The target was the SMP-30/Gluconolaconase/LRE-like region from Streptomyces.

Target sequence: MDERVYCGDEGHLVRPTPGRVYVRLAGGPLDGQLLDITNLPDQERTDGVLLATDRGLFGVGGRALYSPSGTDPDNTFLWDGDTP

Starting nanobody, numbered sequentially along its chain: EVQLVESGGGLVQPGGSLTLSCAASGFTVSDYHMAWYRQAPGKKRELVAGILKMGITVYMDSVKGRFTISRDNAKNSVYLQMNSLRAEDTAVYYCARLKRLGDPDDENTHWGQGTLVTVSS

Backbone model:
């Protein structure tokens, strides 16, 4: 099944690649997209990531924060707000 | 009870510097996203700088390079060093503990009382 995978903008509709590790982005401007975390440093896998997106509260040049879910941290990062 | 107490505001000439302090009680500052917001007369409260619980700092473009947010976990405090101050930096500055970064209207945000910074000749 094709999924929308984050790629620094709206994401692209692709099939997830076998052998890669994904989390689902829940809430916020990137809701429903997958994030490939295969090469994500352990600190960011634990603490969360800032993802560039024009679709957040700060528009062009802004970023959205997604942090591991407290209830399903291996599969879901939750929207935790936006930054410039 | 969660409390945030700002201090360090005052009157300063353009080009001057101030350090704002935010003493927190009732929670550990490193467990939360913390931020400084400011509100000028007739304007909405806007983010100035944030320090995420993992230690990453973020800034509005208008203050980047001039302002530095930091925290001291031993003193349970957050600071804003403001250098090269301009008239447009005049505002009431608020320390905030955030549930969600960037959204000042979130009902779970805790605010301090504010400290006034006036930049004027």
């Amino acid at each position: 099944m094709d999924e929308r995978v984050y790629c620094g903008d709206e994401g692209h509709l692709v099939r997830p690649t076998p052998g890669r590790v994904y989390v689902r982005l829940a809430g916020g401007p990137l809701d429903g997209q997958l994030l490939d975390i295969t090469n994500l440093p352990d600190q960011e896998r634990t603490d969360g990531v800032l993802l560039a997106t024009d679709r957040g509260l700060f528009g062009v040049g802004g970023r959205a924060l997604y942090s591991p879910s407290g209830t399903d941290p291996d599969n879901t990062f939750l929207w935790d707000g936006d930054t410039p | 009870e969660v409390q945030l107490v700002e201090s360090g505001g005052g009157l300063v000439q353009p080009g001057g510097s101030l350090t704002l302090s935010c003493a927190a009680s009732g929670f550990t500052v490193s467990d939360y996203h913390m931020a400084w917001y400011r509100q000028a007369p007739g304007k909405k409260r806007e983010l100035v700088a944030g320090i995420l619980k993992m230690g990453i700092t973020v800034y509005m473009d208008s203050v980047k390079g001039r302002f530095t947010i930091s925290r001291d976990n031993a003193k349970n405090s957050v600071y804003l060093q403001m250098n090269s101050l301009r008239a447009e930096d005049t505002a009431v500055y608020y320390c905030a503990r955030l549930k969600r970064l960037g959204d000042p209207d979130d009902e779970n945000t805790h605010w301090g009382q504010g400290t006034l910074v006036t930049v004027s000749s």

All structures and binding outcomes here were predicted from computed models of the complex, not measured.

## Variant 1

The p.Met54His, p.Arg100Gln and p.Asp103Phe replacements were predicted to leave the nanobody less able to bind the target. In the starting binder, Met54 in CDR2 had rested against target Asp47. In CDR3, Arg100 had lain along target Trp79, Asp80 and Gly81, while Asp103 had only grazed target Leu57.

The variant could not be placed reliably on the target, so its contacts could not show which replacement did the harm. The starting design remained the parent sequence, the best design so far and the basis for the next variant.

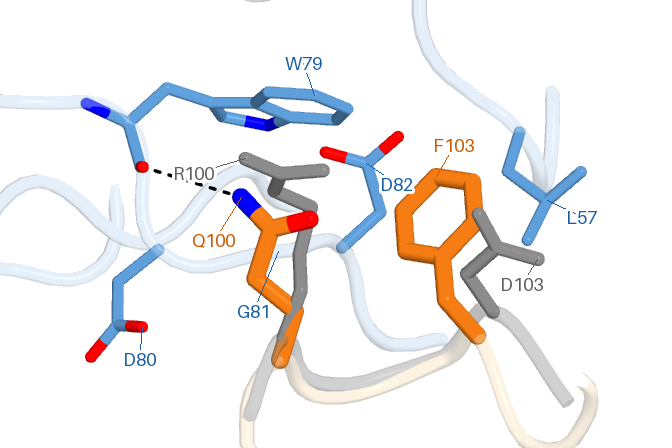
The p.Arg100Gln and p.Asp103Phe replacements, with old side chains in gray, new ones in orange, and target Leu57 and Trp79 to Asp82 in blue. Here and below, any dashes link polar atoms that lie close in one sampled model; the discussion ignores those that don't recur across predictions.

## Variant 2

In the presence of p.Leu101Arg and p.Asp103Ile, predicted binding appeared greatly diminished. Leu101 in the binder's CDR3 had formed backbone-to-backbone hydrogen bonds with target Asp80 and Asp82 and had packed against Gly81, Asp82 and Thr83 of the same target strand.

No dependable pose emerged, and both replacements were dropped. Arginine might seem a natural partner for a strand bearing aspartates, but those hydrogen bonds involved the main chain, and a charged side chain may have been costly to bury where leucine had sat.

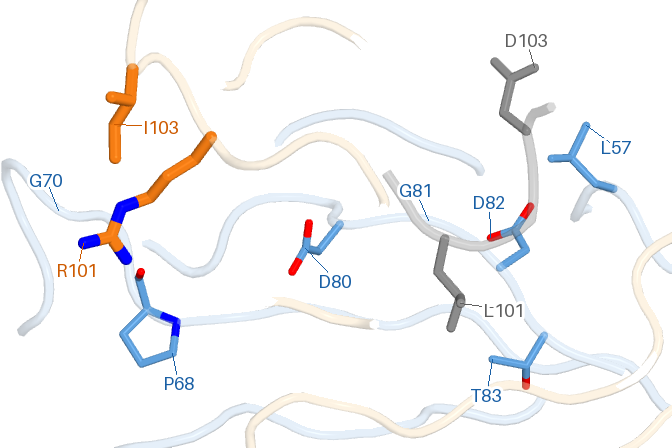
The p.Leu101Arg and p.Asp103Ile replacements, overlaid on the parent pose near target Leu57 and Asp80 to Thr83.

## Variant 3

Modelled binding after p.Arg100Ile was on par with that of the parent sequence. Isoleucine kept the contact with target Trp79 but gave up those with Asp80 and Gly81, while binder Ile56 in CDR2 gained one with target Leu50.

Arginine's positive charge therefore seemed dispensable, even beside an aspartate, and a shorter side chain against the tryptophan ring apparently served about as well. With no clear gain, the replacement was not carried forward.

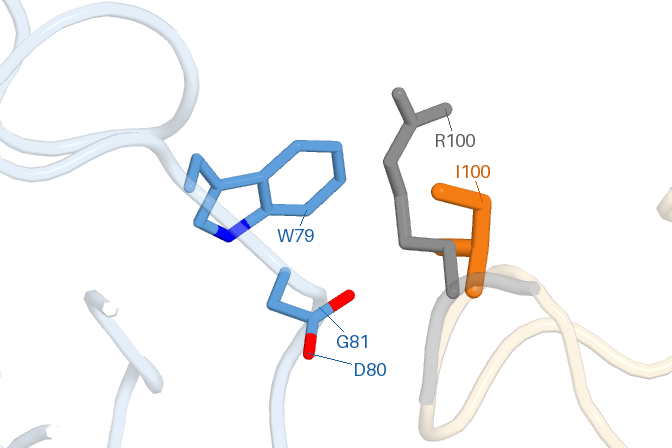
The p.Arg100Ile replacement beside target Trp79, Asp80 and Gly81.

## Variant 4

The p.Met54Phe and p.Leu101Asn variant was expected to be far less able to bind the target. It put a rigid ring where the binder's flexible methionine had met target Asp47, and a polar amide where leucine had covered target Gly81 to Thr83.

Asparagine is close to leucine in size, so lost hydrophobic character was a plausible cause. However, the pose was uncertain and the phenylalanine could also have contributed. The parent sequence was unchanged.

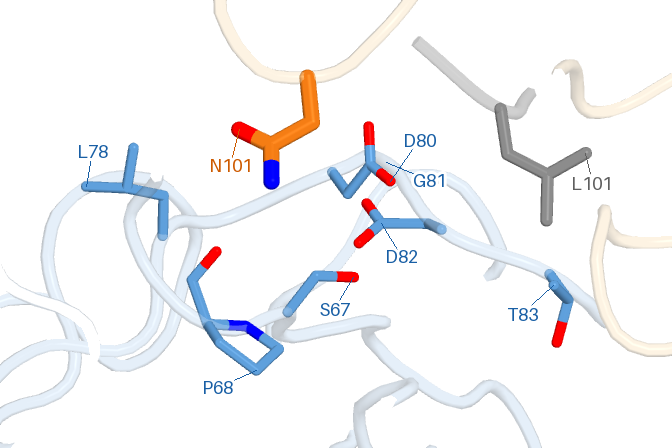
The p.Leu101Asn replacement, superimposed on the parent pose near target Ser67, Pro68 and Asp80 to Thr83.

## Variant 5

With p.Arg100Phe and p.Leu101Gln present, computed binding appeared sharply diminished. Phenylalanine could in principle have stacked on target Trp79, but the model offered no trustworthy arrangement to support that idea.

Since binder position 100 had already tolerated one hydrophobic replacement, suspicion fell more on glutamine, another polar group in leucine's place against the target strand. Neither replacement was kept.

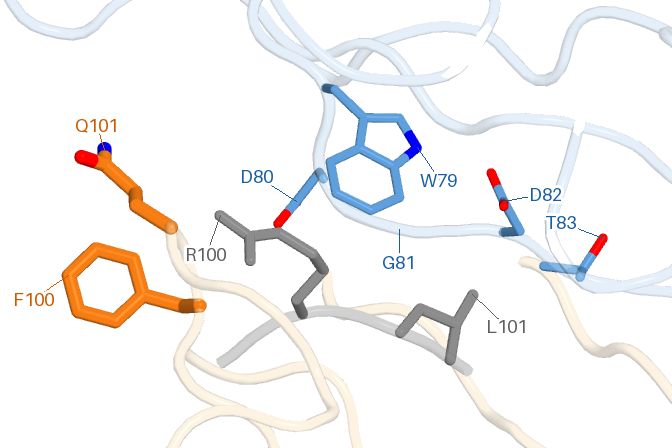
The p.Arg100Phe and p.Leu101Gln replacements, overlaid on the parent pose along target Trp79 to Thr83.

## Variant 6

Predicted binding after p.Asp103Tyr was better than that of the parent sequence. Where the binder's aspartate had scarcely reached target Leu57, tyrosine packed against target Leu57, Trp79, Gly81 and Asp82 and formed a hydrogen bond to Asp82.

Tyrosine seemed well suited to this mixed patch, offering a broad ring to the nonpolar side chains along with the capacity to hydrogen-bond. Removing a negative charge near an acidic strand may also have helped. Because it was made alone, the replacement could be credited with the gain, and this variant became the parent sequence.

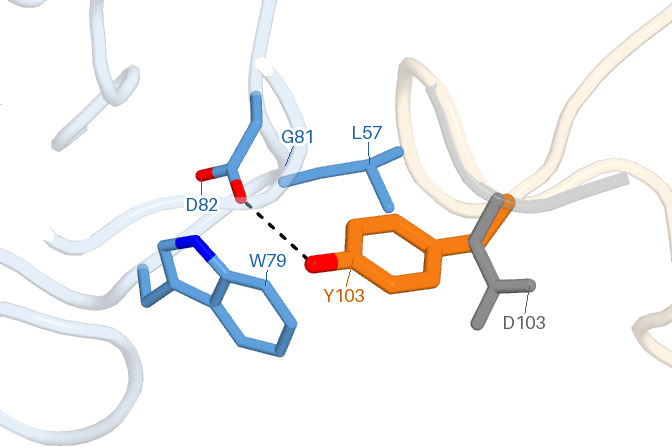
The p.Asp103Tyr replacement among target Leu57, Trp79, Gly81 and Asp82.

## Variant 7

The p.Leu101His and p.Gly102Arg replacements were predicted to leave the nanobody much less able to bind. In the parent sequence, Leu101 had lain against the target strand, while Gly102 had just brushed target Leu57 and Asp82.

The variant had no well-defined pose and was set aside. Histidine again brought polarity to binder position 101, and arginine may have crowded the loop or prevented a backbone shape that glycine allowed.

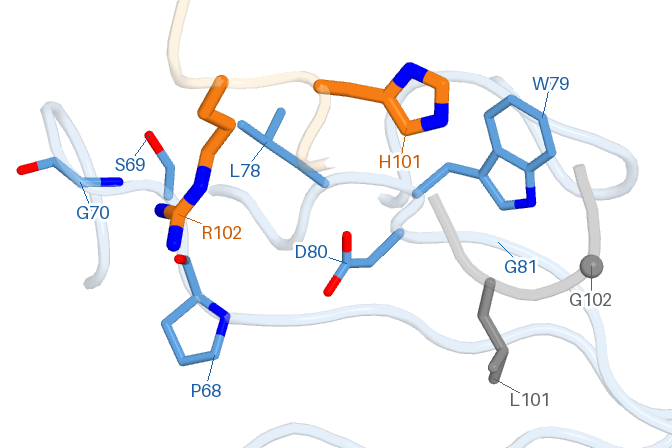
The p.Leu101His and p.Gly102Arg replacements, placed on the parent pose near target Pro68 to Gly70 and Leu78 to Gly81.

## Variant 8

In the presence of p.Pro104Glu, modelled binding appeared diminished. Neither residue at this CDR3 position touched the target consistently, so the contacts did not explain the result. Proline may have stiffened the loop beside binder Tyr103, or the added negative charge may have been unfavorable near an acidic target. The parent sequence kept Pro104.

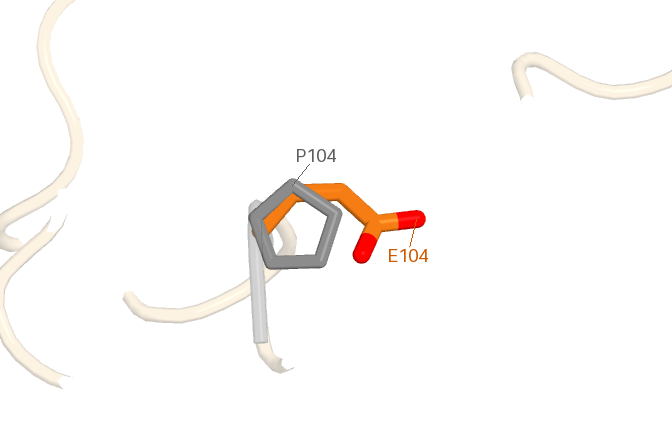
The p.Pro104Glu replacement, with no target residue close enough to be drawn.

## Variant 9

Computed binding after p.His33Tyr, p.Lys99Tyr and p.Gly102Ile was far worse than that of the parent sequence. His33 in the binder's CDR1 had packed against target Asp80 and hydrogen-bonded to it. In CDR3, Lys99 had made glancing contact with the same aspartate, as had Gly102 with target Leu57 and Asp82.

Each replacement added bulk around the target strand and might have disturbed the fit there, but no reliable complex was available to separate their effects. All were discarded.

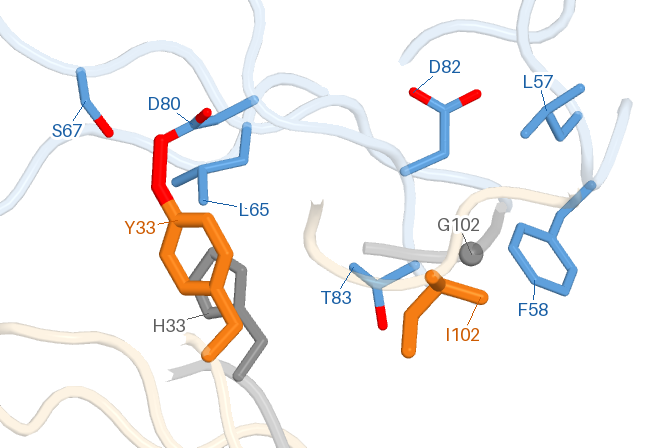
The p.His33Tyr and p.Gly102Ile replacements near target Leu57, Phe58, Leu65, Asp80 and Asp82.

## Variant 10

The p.Tyr59Leu, p.Leu101Asp and p.Gly102Ser variant was expected to be far less able to bind. Binder Tyr59 in CDR2 had only skimmed target Pro84, and binder Gly102 had also made little contact, whereas Leu101 had been closely engaged.

Aspartate at position 101 would have placed a negative charge near target Asp80 and Asp82, making it the likeliest cause, though the pose was too uncertain to confirm this. The parent sequence stayed as it was.

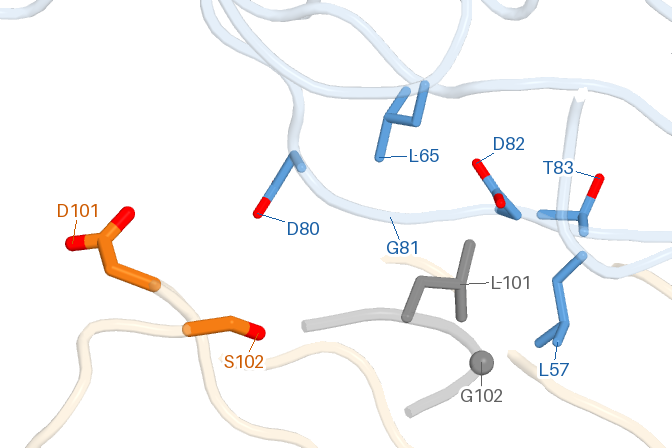
The p.Leu101Asp and p.Gly102Ser replacements, overlaid on the parent pose near target Leu57, Leu65 and Asp80 to Thr83.

## Variant 11

With p.Lys99Asn present, predicted binding appeared greatly diminished. The binder's lysine had hardly touched target Asp80, yet with asparagine the nanobody could no longer be positioned with confidence.

Direct contact did not account for so large a loss. Lys99 may have attracted the acidic target from a distance or supported the shape of CDR3. It was retained, and its loss may also have mattered in variant 9.

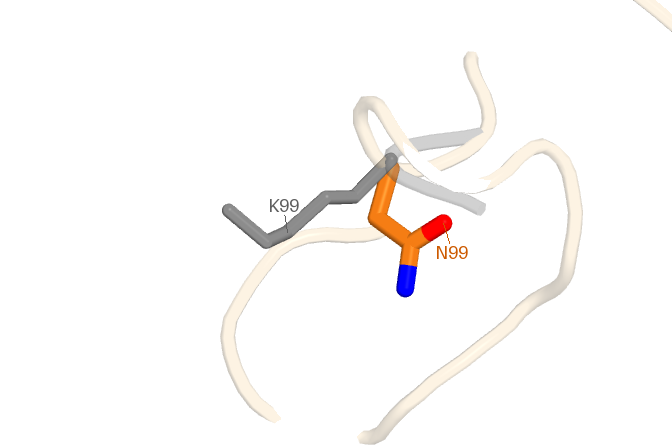
The p.Lys99Asn replacement, superimposed on the parent pose, with no target residue near enough to be drawn.

## Variant 12

Modelled binding after p.Ile56Leu, p.Arg100Thr and p.Leu101Ile was better than that of the parent sequence. Binder Ile101 preserved the backbone hydrogen bonds to target Asp80 and Asp82 and the packing on Gly81 and Thr83, and it exchanged packing on Asp82 for a hydrophobic contact with target Leu65.

The other positions gave up contacts. Binder Thr100 still rested on target Trp79 but lacked arginine's hydrogen bond to that residue's backbone and its packing on Asp80 and Gly81. Binder Leu56 only grazed target Leu50, where isoleucine had packed. Reaching Leu65 was thus a plausible source of the gain, although no replacement was isolated. All three entered the parent sequence.

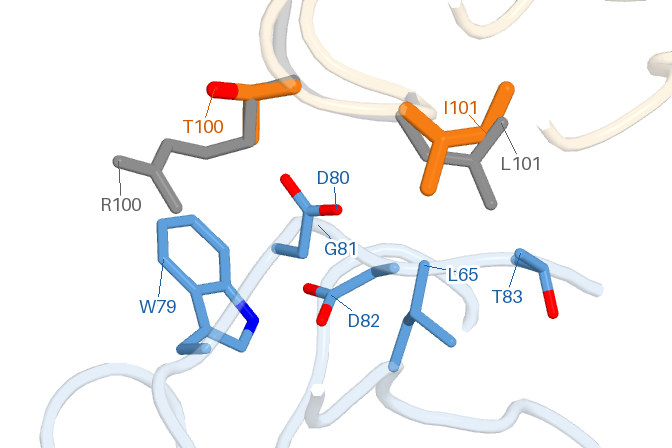
The p.Arg100Thr and p.Leu101Ile replacements beside target Leu65 and Trp79 to Thr83.

## Variant 13

The p.Leu56Ile and p.Ile101Phe replacements were predicted to leave the nanobody better able to bind. Restoring binder Ile56 recovered the packing on target Leu50. Binder Phe101 kept the backbone hydrogen bonds and the contact with target Thr83, though it no longer packed on Leu65 or Gly81.

Elsewhere, binder His33 now met target Leu65 and binder Met54 reached target Gly48, while binder Tyr103 lost its contact with target Gly81. The benefit could have come from the isoleucine, the aromatic ring or this wider resettling. The variant became the parent sequence.

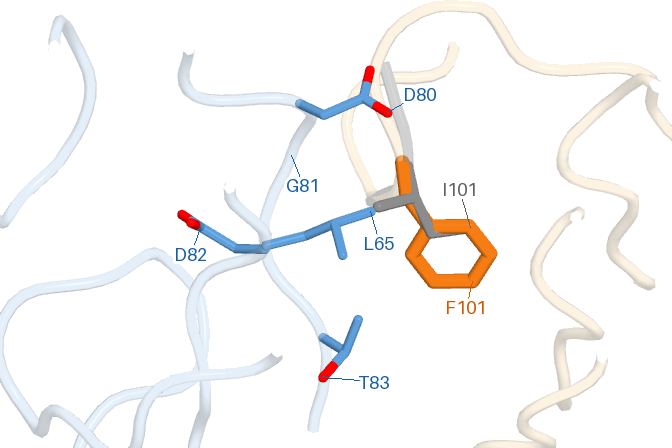
The p.Ile101Phe replacement near target Leu65 and Asp80 to Thr83.

## Variant 14

In the presence of p.Phe101His, computed binding appeared severely diminished. Binder Phe101 had paired with the backbone of target Asp80 and Asp82 and leaned on Thr83, but histidine yielded no credible pose and was rejected.

This was the cleanest test of position 101. Histidine is also aromatic and offers the same backbone groups, so its more polar, somewhat smaller ring was the probable cause. That reading agreed with the earlier variants carrying polar residues here.

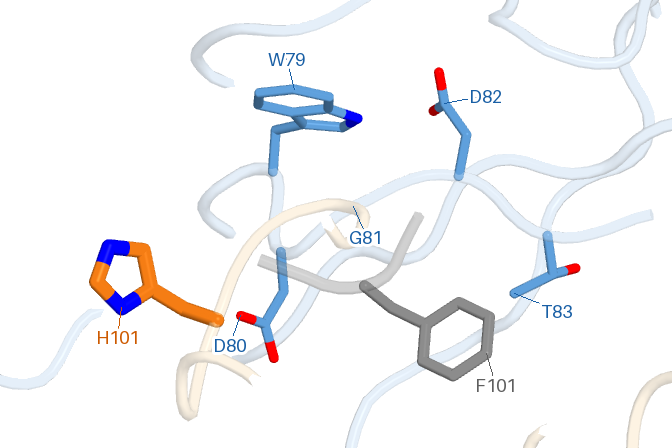
The p.Phe101His replacement, overlaid on the parent pose along target Trp79 to Thr83.

## Variant 15

Predicted binding after p.Thr100Lys and p.Phe101Pro was worse than that of the parent sequence. Binder Pro101 kept the backbone hydrogen bond to target Asp82 but lost the one to Asp80, consistent with proline having no amide hydrogen to donate. Its packing moved from target Thr83 to Leu65. Binder His33 also lost its hydrogen bond to target Asp80, and binder Leu52 its contact with target Leu65.

In return, binder Lys100 reached beyond target Trp79 to Asp80 and Gly81, binder Gly102 formed a backbone hydrogen bond with target Asp82, and binder Tyr103 regained target Gly81. These additions apparently did not make up for the losses, and neither replacement was kept.

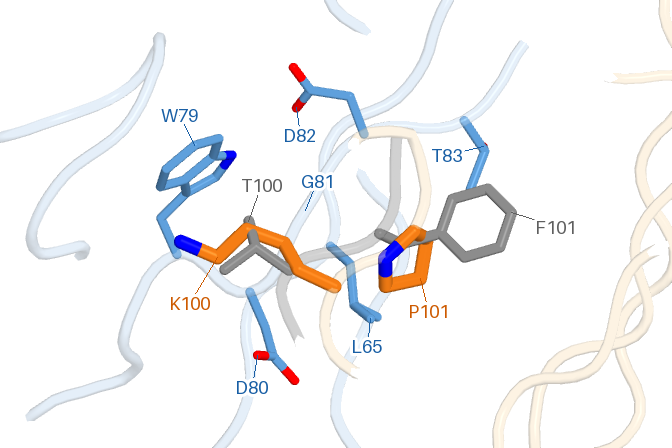
The p.Thr100Lys and p.Phe101Pro replacements beside target Leu65 and Trp79 to Thr83.

## Variant 16

The p.Leu52Ile and p.Phe101Val variant was expected to be far less able to bind. Ile52 in the binder's CDR2 still touched target Leu50 and Leu65 but lost leucine's contact with Thr83. Binder Val101 kept the backbone hydrogen bonds but packed on target Gly81 instead of Thr83.

Both positions had thus withdrawn from target Thr83, suggesting that backbone pairing needed sufficient side-chain packing around it. The share due to each replacement was unknown, and neither was adopted.

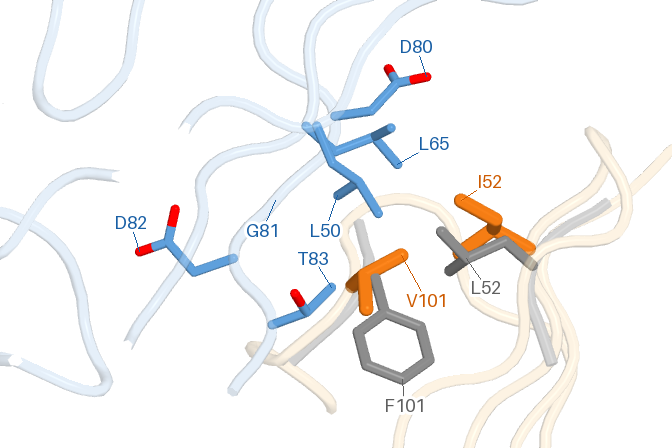
The p.Leu52Ile and p.Phe101Val replacements near target Leu50, Leu65 and Asp80 to Thr83.

## The design and its interface

The best design overall was variant 13, which had a confidently modelled interface and was predicted to bind far better than the starting nanobody. Its net replacements were p.Arg100Thr, p.Leu101Phe and p.Asp103Tyr.

Final sequence: EVQLVESGGGLVQPGGSLTLSCAASGFTVSDYHMAWYRQAPGKKRELVAGILKMGITVYMDSVKGRFTISRDNAKNSVYLQMNSLRAEDTAVYYCARLKTFGYPDDENTHWGQGTLVTVSS

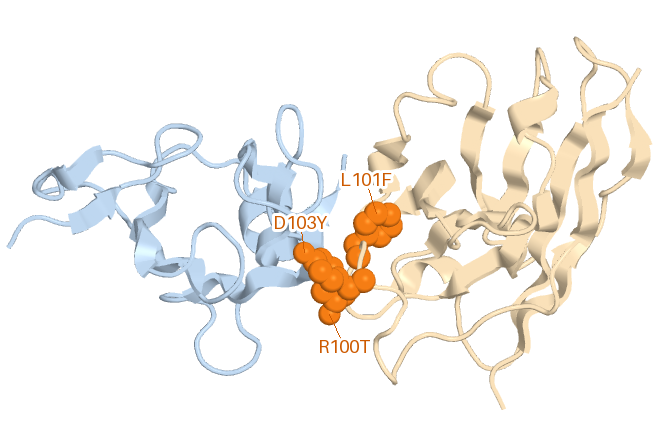
The whole final complex, with the target in pale blue, the binder in pale orange and side chains differing from the start as orange spheres.

The predictions favored a CDR3 lying along the target strand from Trp79 to Thr83. Binder position 101 did best with a backbone able to pair with target Asp80 and Asp82 and a sizeable hydrophobic side chain reaching Thr83, as leucine, isoleucine and phenylalanine provided. Tyrosine was favored at position 103, where it covered target Leu57 and Trp79 and hydrogen-bonded to Asp82. Position 100 was more permissive, contacting target Trp79 without needing a charge.

Around this core, binder His33 hydrogen-bonded to target Asp80, and nonpolar side chains supplied the remaining packing. Binder Leu52 and Ile56 together covered target Leu50, Leu65 and Thr83, and binder Met54 met target Asp47 and Gly48. Binder Val58 and the framework residues Leu47 and Met60, none of them varied, lay over the patch formed by target Phe58, Thr83 and Pro84.

The predictions argued against polar or charged residues or proline at binder position 101, and against giving up packing on target Thr83. They also favored keeping binder Lys99 and Pro104 despite their scant contact and, less certainly, His33 and Gly102, which were only ever replaced alongside other residues.